Editing a nanobody against a DUF1876 domain protein

The target is a DUF1876 domain-containing protein from Micromonosporaceae, and the sequence used may be a single domain of it. The site is a helical face flanked by loops and a strand.

Target sequence: MVTKQWHVDVVVDDTDGRTYAEARLDTGGPKPITGRGRARVSPMDEDIPAIGAELAAARALTDLGYRLLLTAAGDIQAVTHEPVRLTH

Starting nanobody (VHH): EVQLVESGGGVVQPGGSLRLSCAASGSVSDENIFAWYRQAPGKQRELVALINNIGKIYSADSVKGRFTISRVNAKDTVYLQMNSLRPEDTALYYCYMLQLAFFELREYWGQGTLVTVSS

Here is the predicted structure of the unmutated complex.
Amino acid sequence: MVTKQWHVDVVVDDTDGRTYAEARLDTGGPKPITGRGRARVSPMDEDIPAIGAELAAARALTDLGYRLLLTAAGDIQAVTHEPVRLTH
Amino acid sequence: EVQLVESGGGVVQPGGSLRLSCAASGSVSDENIFAWYRQAPGKQRELVALINNIGKIYSADSVKGRFTISRVNAKDTVYLQMNSLRPEDTALYYCYMLQLAFFELREYWGQGTLVTVSS
């Protein structure tokens, strides 16, 4: 059995009520796959800062998932030589 | 929506070169795949070359070493440099884009540009 292990780095930056997150995954390609997410606390909404980090990180990981799916679609086309149909 | 416009097709002698261009316009996202497909008369459409969202490139065995796909991200433009053209490369060449928008993968096709390699 061969197990492939990947590592995702998530960096979260919170400045002036705006939270940005970046999730990076290196699958061995020319560049890492990078997902991004943001969250903003409204001036009239005094949310806890940790919630902004959670939202931004979750959005970055979700974005990463879709960008990884796009990468897989390209790899599938390279093998099948046909346009993909992704129903998952 | 997105529109793809191909250009650069024409008639060329065997051994010649052409460069195809495809410009994407409209609601183009920051993450996409471009490819060139071709269809010769009476044949199925086939993948020629693909460049994915992280810069990985595929070329069909029939065109390896002769065709090169490249892109200019700032203009959402992709090229196919075709060298050492052969009569069997005669086909209608389609630009293809697959992009991520609104949590969906959506595909787009150009109208095609004709390449004729006269023997």

Numbering runs sequentially along each chain, without an antibody scheme. All structures and binding outcomes here are computed, not measured.

In the starting model, the binder's CDR1 sits by target Arg67 and Leu70. CDR2 spans the helix and the loop around target Pro30, CDR3 reaches target Tyr66, Gln77 and Leu86, and the framework meets target His81 to Pro83. Each mutant is built on and compared with the current lead, initially this design.

The first mutant carries E31W and E107N. Binder Glu31 in CDR1 forms a salt bridge with target Arg67 and rests against Leu70, while binder Glu107 in CDR3 only grazes target Pro83 and Val84. Following these edits, the complex shows severely impaired predicted binding. No reliable pose emerges. Trading a charge partner of Arg67 for a bulky indole is a plausible cause, but the edits cannot be separated.

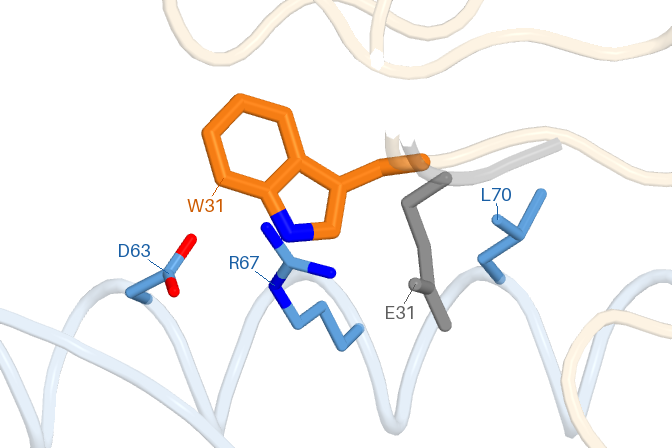
E31W laid onto the earlier pose near target Asp63, Arg67 and Leu70, with the old side chain gray, the new one orange and target residues blue. In every panel, a dashed line is a polar contact in that particular model; some don't hold up in repeat predictions, and the text doesn't count them.

Next come E31D, which shortens the acid facing target Arg67, and K56R. Binder Lys56 in CDR2 lies against target Pro30 and pairs with Asp75. Incorporating both is predicted to leave affinity about the same, and the lead stands. Both salt bridges survive, and binder Glu107 gains one to target Arg85, but some packing with target Pro30, Lys31, Leu69 and Gly74 is lost. Conserving the charges probably makes these swaps tolerable.

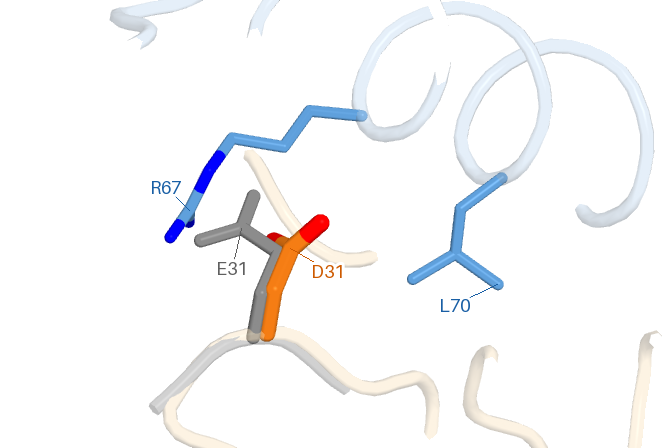
E31D beside target Arg67 and Leu70.

E31D is now paired with L50Q. Binder Leu50 in CDR2 touches target Gly74 and Gln77. With these edits, modelled binding comes out stronger than for the current lead, and both are carried forward. Binder Asp31 keeps the glutamate's contacts. Binder Gln50 hydrogen-bonds to the Gly74 backbone and to Gln77, which gives up its bond to binder Tyr37, and binder Tyr96 gains contact with target Pro83. An amide can satisfy polar groups that leucine only covers, a likely benefit, though neither edit is tested alone.

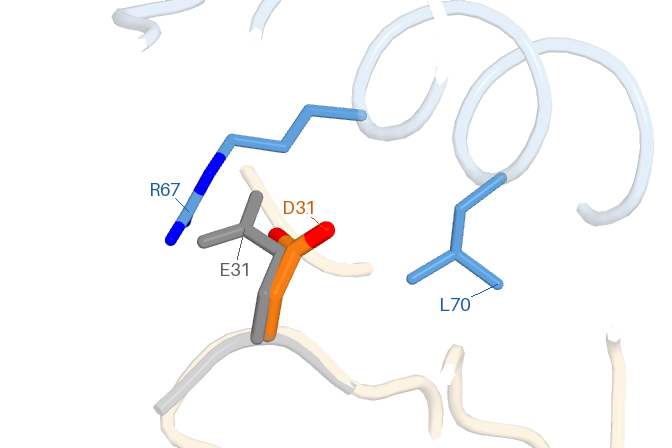
E31D with target Arg67 and Leu70.

I54Y and L98Q are evaluated together. Binder Ile54 in CDR2 nestles against target Pro30 and Ile33, and binder Leu98 in CDR3 against target Leu70. This mutant is predicted to bind more weakly than the current lead. Tyr54 meets target Lys31 and Ile33 but leaves Pro30. Gln98 abandons Leu70 and hydrogen-bonds to target Gln77, which loses contact with binder Tyr96. The new bond seems to displace an existing one while costing hydrophobic packing.

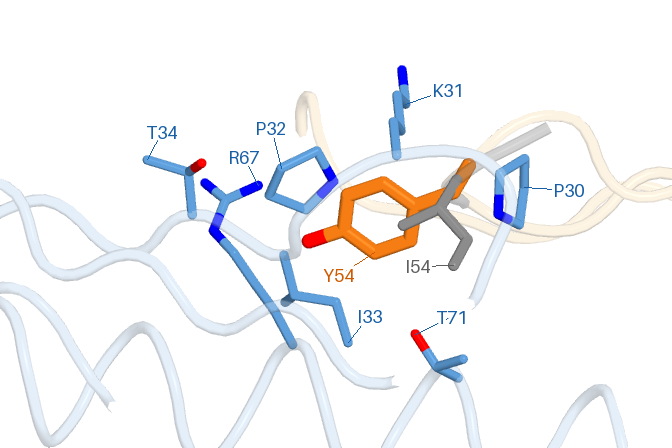
I54Y among target Pro30, Lys31, Ile33 and their neighbours.

The next edits are I33M and L105I. Binder Ile33 in CDR1 touches target Leu70, and binder Leu105 in CDR3 touches target Leu70 and Leu86. For this mutant, the modelled interface binds worse. Met33 shifts from Leu70 to target Gly74, while Ile105 keeps both partners and adds target Leu69. Reduced cover over Leu70 may be responsible, although the branching of isoleucine could also fit poorly.

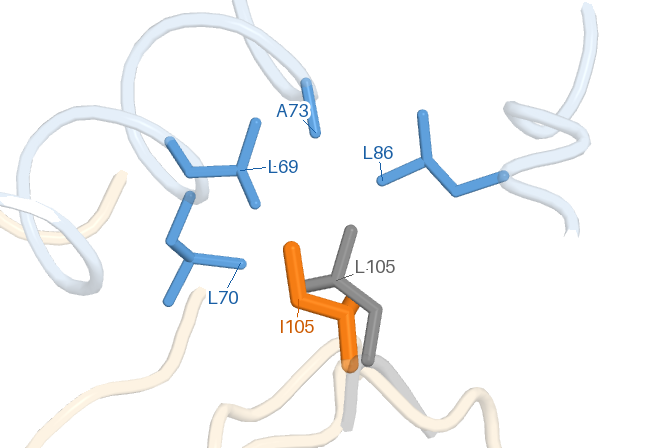
L105I near target Leu69, Leu70, Ala73 and Leu86.

D31E and K56F alter two charged binder residues: Asp31, paired with target Arg67, and Lys56, paired with target Asp75. Following these edits, the complex shows greatly impaired computed binding. Glu31 retains its contacts and binder Leu47 gains a backbone hydrogen bond to target His81. Phe56 still touches target Pro30 but offers Asp75 no charge, so the missing salt bridge is the likeliest cause.

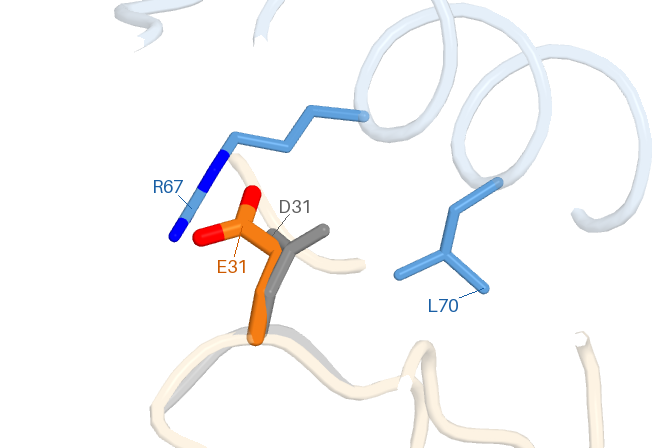
D31E facing target Arg67 and Leu70.

Y58F and F103Y remove one hydroxyl and add another. Binder Tyr58 in CDR2 lies against target Ala78 and hydrogen-bonds to His81, and binder Phe103 in CDR3 touches target Tyr66. Incorporating both is expected to make little difference to affinity, and neither is kept. Each ring holds its packing partners. The hydrogen bond to His81 disappears, suggesting that it matters little.

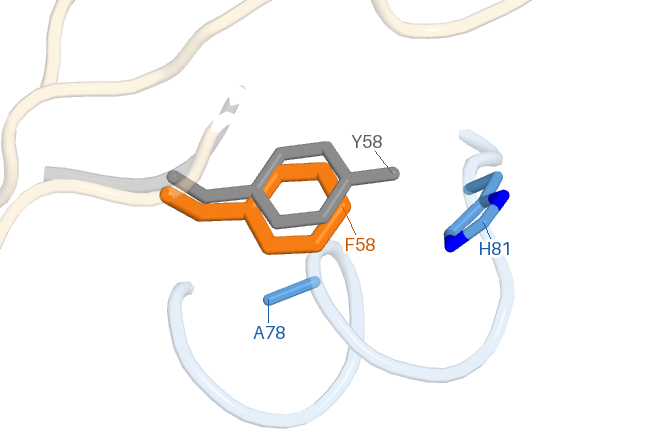
Y58F beside target Ala78 and His81.

Another mutant combines Q50L and G55D in CDR2. Binder Gln50 hydrogen-bonds to target Gly74 and Gln77, and binder Gly55 just brushes target Pro30. With these edits, predicted binding comes out about equal to the current lead, which stays. Leu50 loses both bonds, but binder Tyr37 recovers its bond to Gln77 and Asp55 forms a salt bridge with target Lys31. The gains may offset the losses.

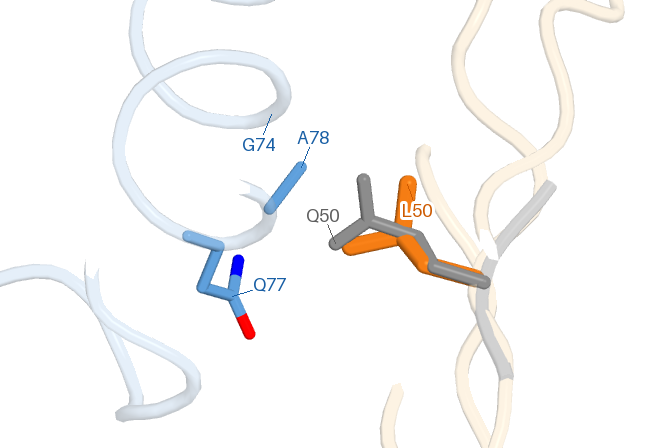
Q50L near target Gly74, Gln77 and Ala78.

N53E and L100W are evaluated next. Binder Asn53 in CDR2 touches target Leu70 and hydrogen-bonds to Thr71 and the Arg67 backbone. Binder Leu100 in CDR3 touches target Tyr66. This mutant is predicted to bind far more weakly than the current lead. Trp100 adds contact with target Leu69. Glu53 bonds to Thr71 but no longer to Arg67, and neighbouring binder Ile54 and Lys56 lose contact with target Ile33 and Pro30, respectively. A longer side chain with no hydrogen-bond donor may unsettle CDR2.

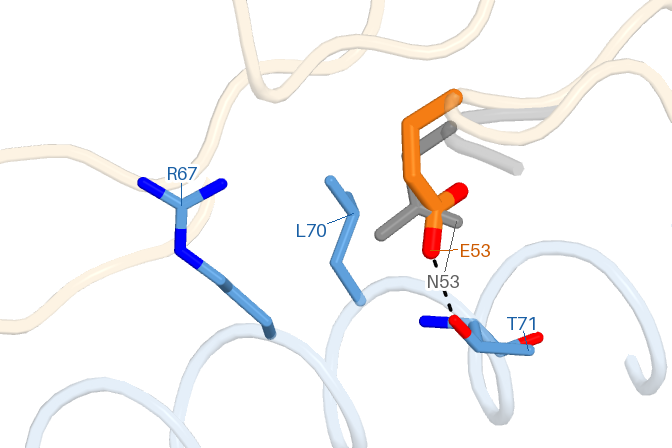
N53E against target Arg67, Leu70 and Thr71.

N53T and Y58L replace the binder asparagine bonded to target Arg67 and Thr71 and the binder ring against target Ala78 and His81. For this mutant, the interface is predicted to bind far worse. Its placement is too uncertain for contacts to explain why. Threonine may be too short to reproduce the amide's bonds, and losing the ring could add to the cost.

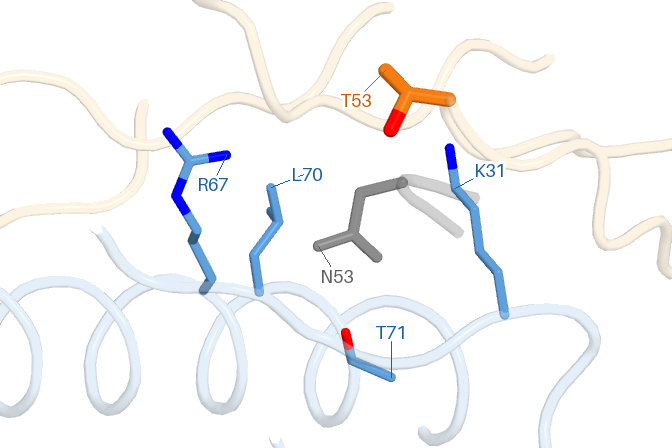
N53T laid onto the earlier pose, with target Lys31, Arg67, Leu70 and Thr71.

N53D and K56I change the same binder asparagine and the lysine paired with target Asp75. Following these edits, the complex shows much poorer modelled binding. Asp53 makes no lasting contact, and Ile56 keeps only target Pro30. Binder Asp30 loses its salt bridge to target Arg67, and binder Asp31 its packing. Aspartate resembles asparagine in shape but cannot donate a hydrogen bond, which probably compounds the loss of the lysine's charge.

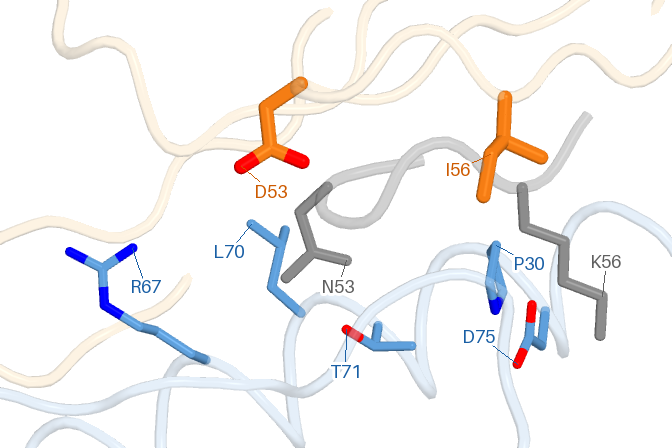
N53D and K56I with target Pro30, Arg67, Leu70, Thr71 and Asp75.

L100W returns alongside F103G. Binder Leu100 and Phe103 both lean on target Tyr66. Incorporating these edits is predicted to boost affinity, and both join the current lead. Trp100 covers target Tyr66 and Leu69 and hydrogen-bonds to the Tyr66 backbone, while Gly103 has no persistent contact. That bond is absent in the N53E, L100W mutant, which retains Phe103, so removing the ring may let the indole settle. The separate contributions remain unresolved.

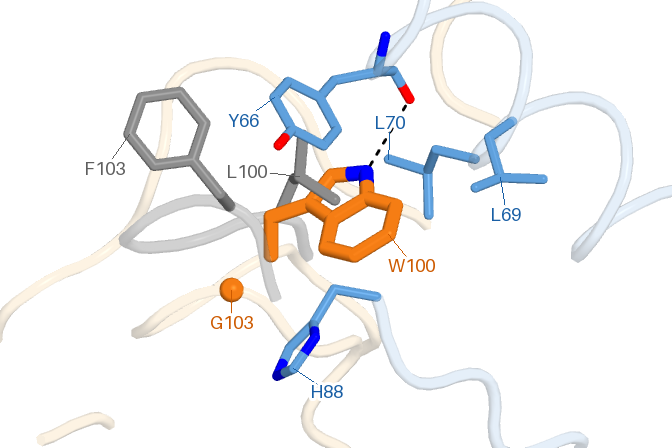
L100W and F103G near target Tyr66, Leu69, Leu70 and His88.

The next pair is D30Y and Y96S. Binder Asp30 in CDR1 pairs with target Arg67. Binder Tyr96 in CDR3 touches target Gln77 and Pro83, hydrogen-bonding to the former. With these edits, computed binding comes out far weaker than for the current lead. Tyr30 lies along Arg67 and bonds to target Asp63, while Ser96 holds no steady contact. The new bond apparently cannot repay a lost salt bridge and lost ring packing.

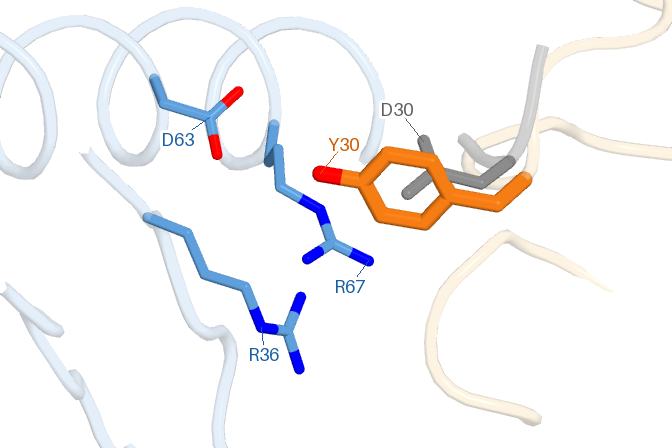
D30Y with target Arg36, Asp63 and Arg67.

Y58R and E107R are evaluated together. Binder Tyr58 contacts target Ala78 and His81, while binder Glu107 scarcely reaches target Pro83. This mutant is expected to bind more weakly than the current lead. Arg58 keeps Ala78 but loses His81. Arg107 bonds to the backbone of target Val84 but lies against target Arg85. Either the lost ring contact or repulsion between like charges could explain the decline.

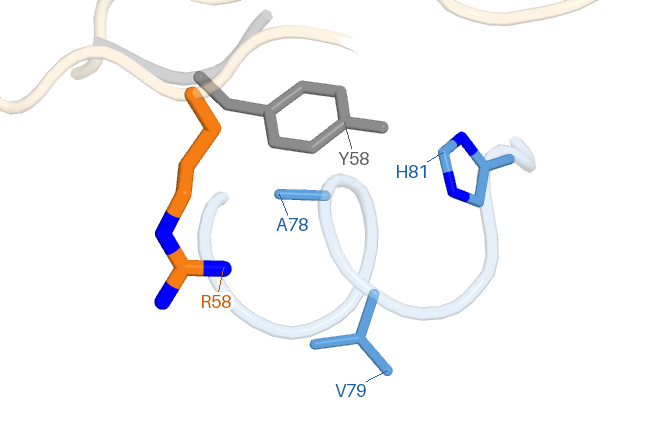
Y58R beside target Ala78, Val79 and His81.

Q50L is now combined with G55V, again replacing the binder glutamine bonded to target Gly74 and Gln77 and the glycine near target Pro30. For this mutant, the modelled interface binds worse. The glutamine's bonds vanish, though binder Tyr37 regains its own to Gln77. Val55 touches target Lys31, and binder Ile54 loses Pro30. Unlike aspartate in the earlier pairing, valine offers no salt bridge, consistent with Q50L having a cost that here goes uncompensated.

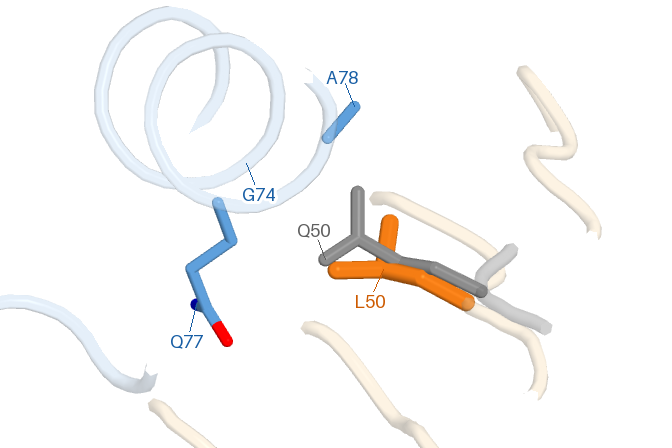
Q50L facing target Gly74, Gln77 and Ala78.

N53D is paired with L105R. Binder Asn53 bonds to target Arg67 and Thr71, and binder Leu105 touches target Leu86. Following these edits, the complex shows sharply impaired predicted binding. There is no dependable pose to interpret. Losing the amide fits the other results at position 53, and a charge beside the target's leucines may also hurt.

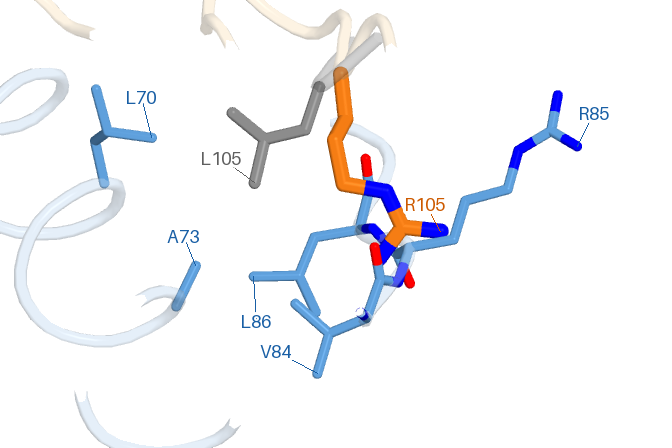
L105R laid onto the earlier pose near target Leu70, Ala73, Val84, Arg85 and Leu86.

Y96F and G103S both lie in CDR3. Binder Tyr96 bonds to target Gln77 and touches Pro83, while binder Gly103 has no regular partner. Incorporating both is predicted to leave affinity roughly unchanged, so the lead stays. Phe96 keeps the packing without the hydrogen bond, and Ser103 skims target Leu86 to His88. Binder Trp100 and Leu105 pick up target His88 and Leu70, respectively. Set beside the Y96S mutant, this suggests that the ring matters more than its hydroxyl.

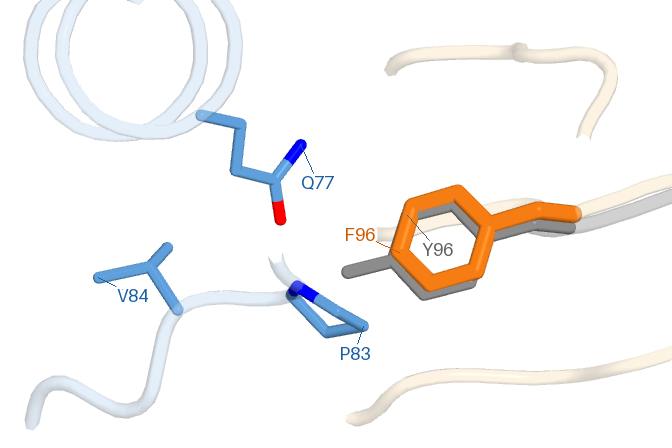
Y96F near target Gln77, Pro83 and Val84.

The best design overall carries E31D, L50Q, L100W and F103G. It is predicted to bind far better than the start, with a confidently modelled interface.

Final sequence: EVQLVESGGGVVQPGGSLRLSCAASGSVSDDNIFAWYRQAPGKQRELVAQINNIGKIYSADSVKGRFTISRVNAKDTVYLQMNSLRPEDTALYYCYMLQWAFGELREYWGQGTLVTVSS

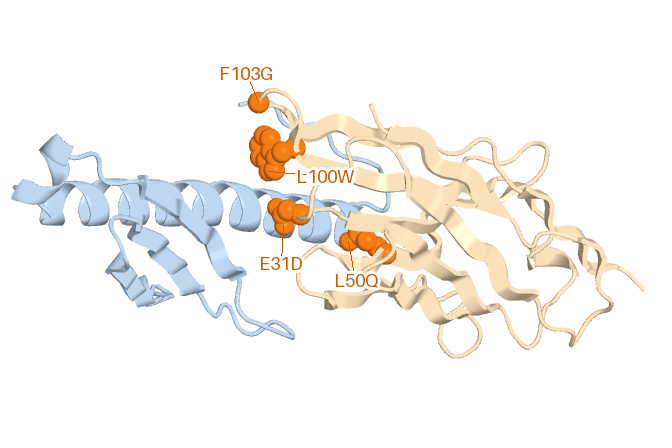
The whole final complex, with the target pale blue, the binder pale orange and side chains that differ from the start as orange spheres.

Since the edits come in pairs, preferences at single positions are inferences. The predictions favor acids at binder positions 30 and 31 facing target Arg67, and lysine or arginine at 56 facing target Asp75. Along the helix they favor neutral amides: binder Asn53 for target Thr71 and the Arg67 backbone, and binder Gln50 for target Gly74 and Gln77.

Around these polar contacts, they favor aliphatic binder residues at 33 and 98 over target Leu70, at 54 by target Pro30 and Ile33, and at 105 by target Leu86. Aromatic rings suit binder positions 58 and 96, with hydroxyls apparently optional, and tryptophan at 100 with a small residue at 103 suits target Tyr66 and Leu69. They disfavor replacing binder Asn53 with an acid or threonine, removing the charges that face target Arg67 and Asp75, stripping those aromatic rings, and placing arginine near target Arg85 or Leu86.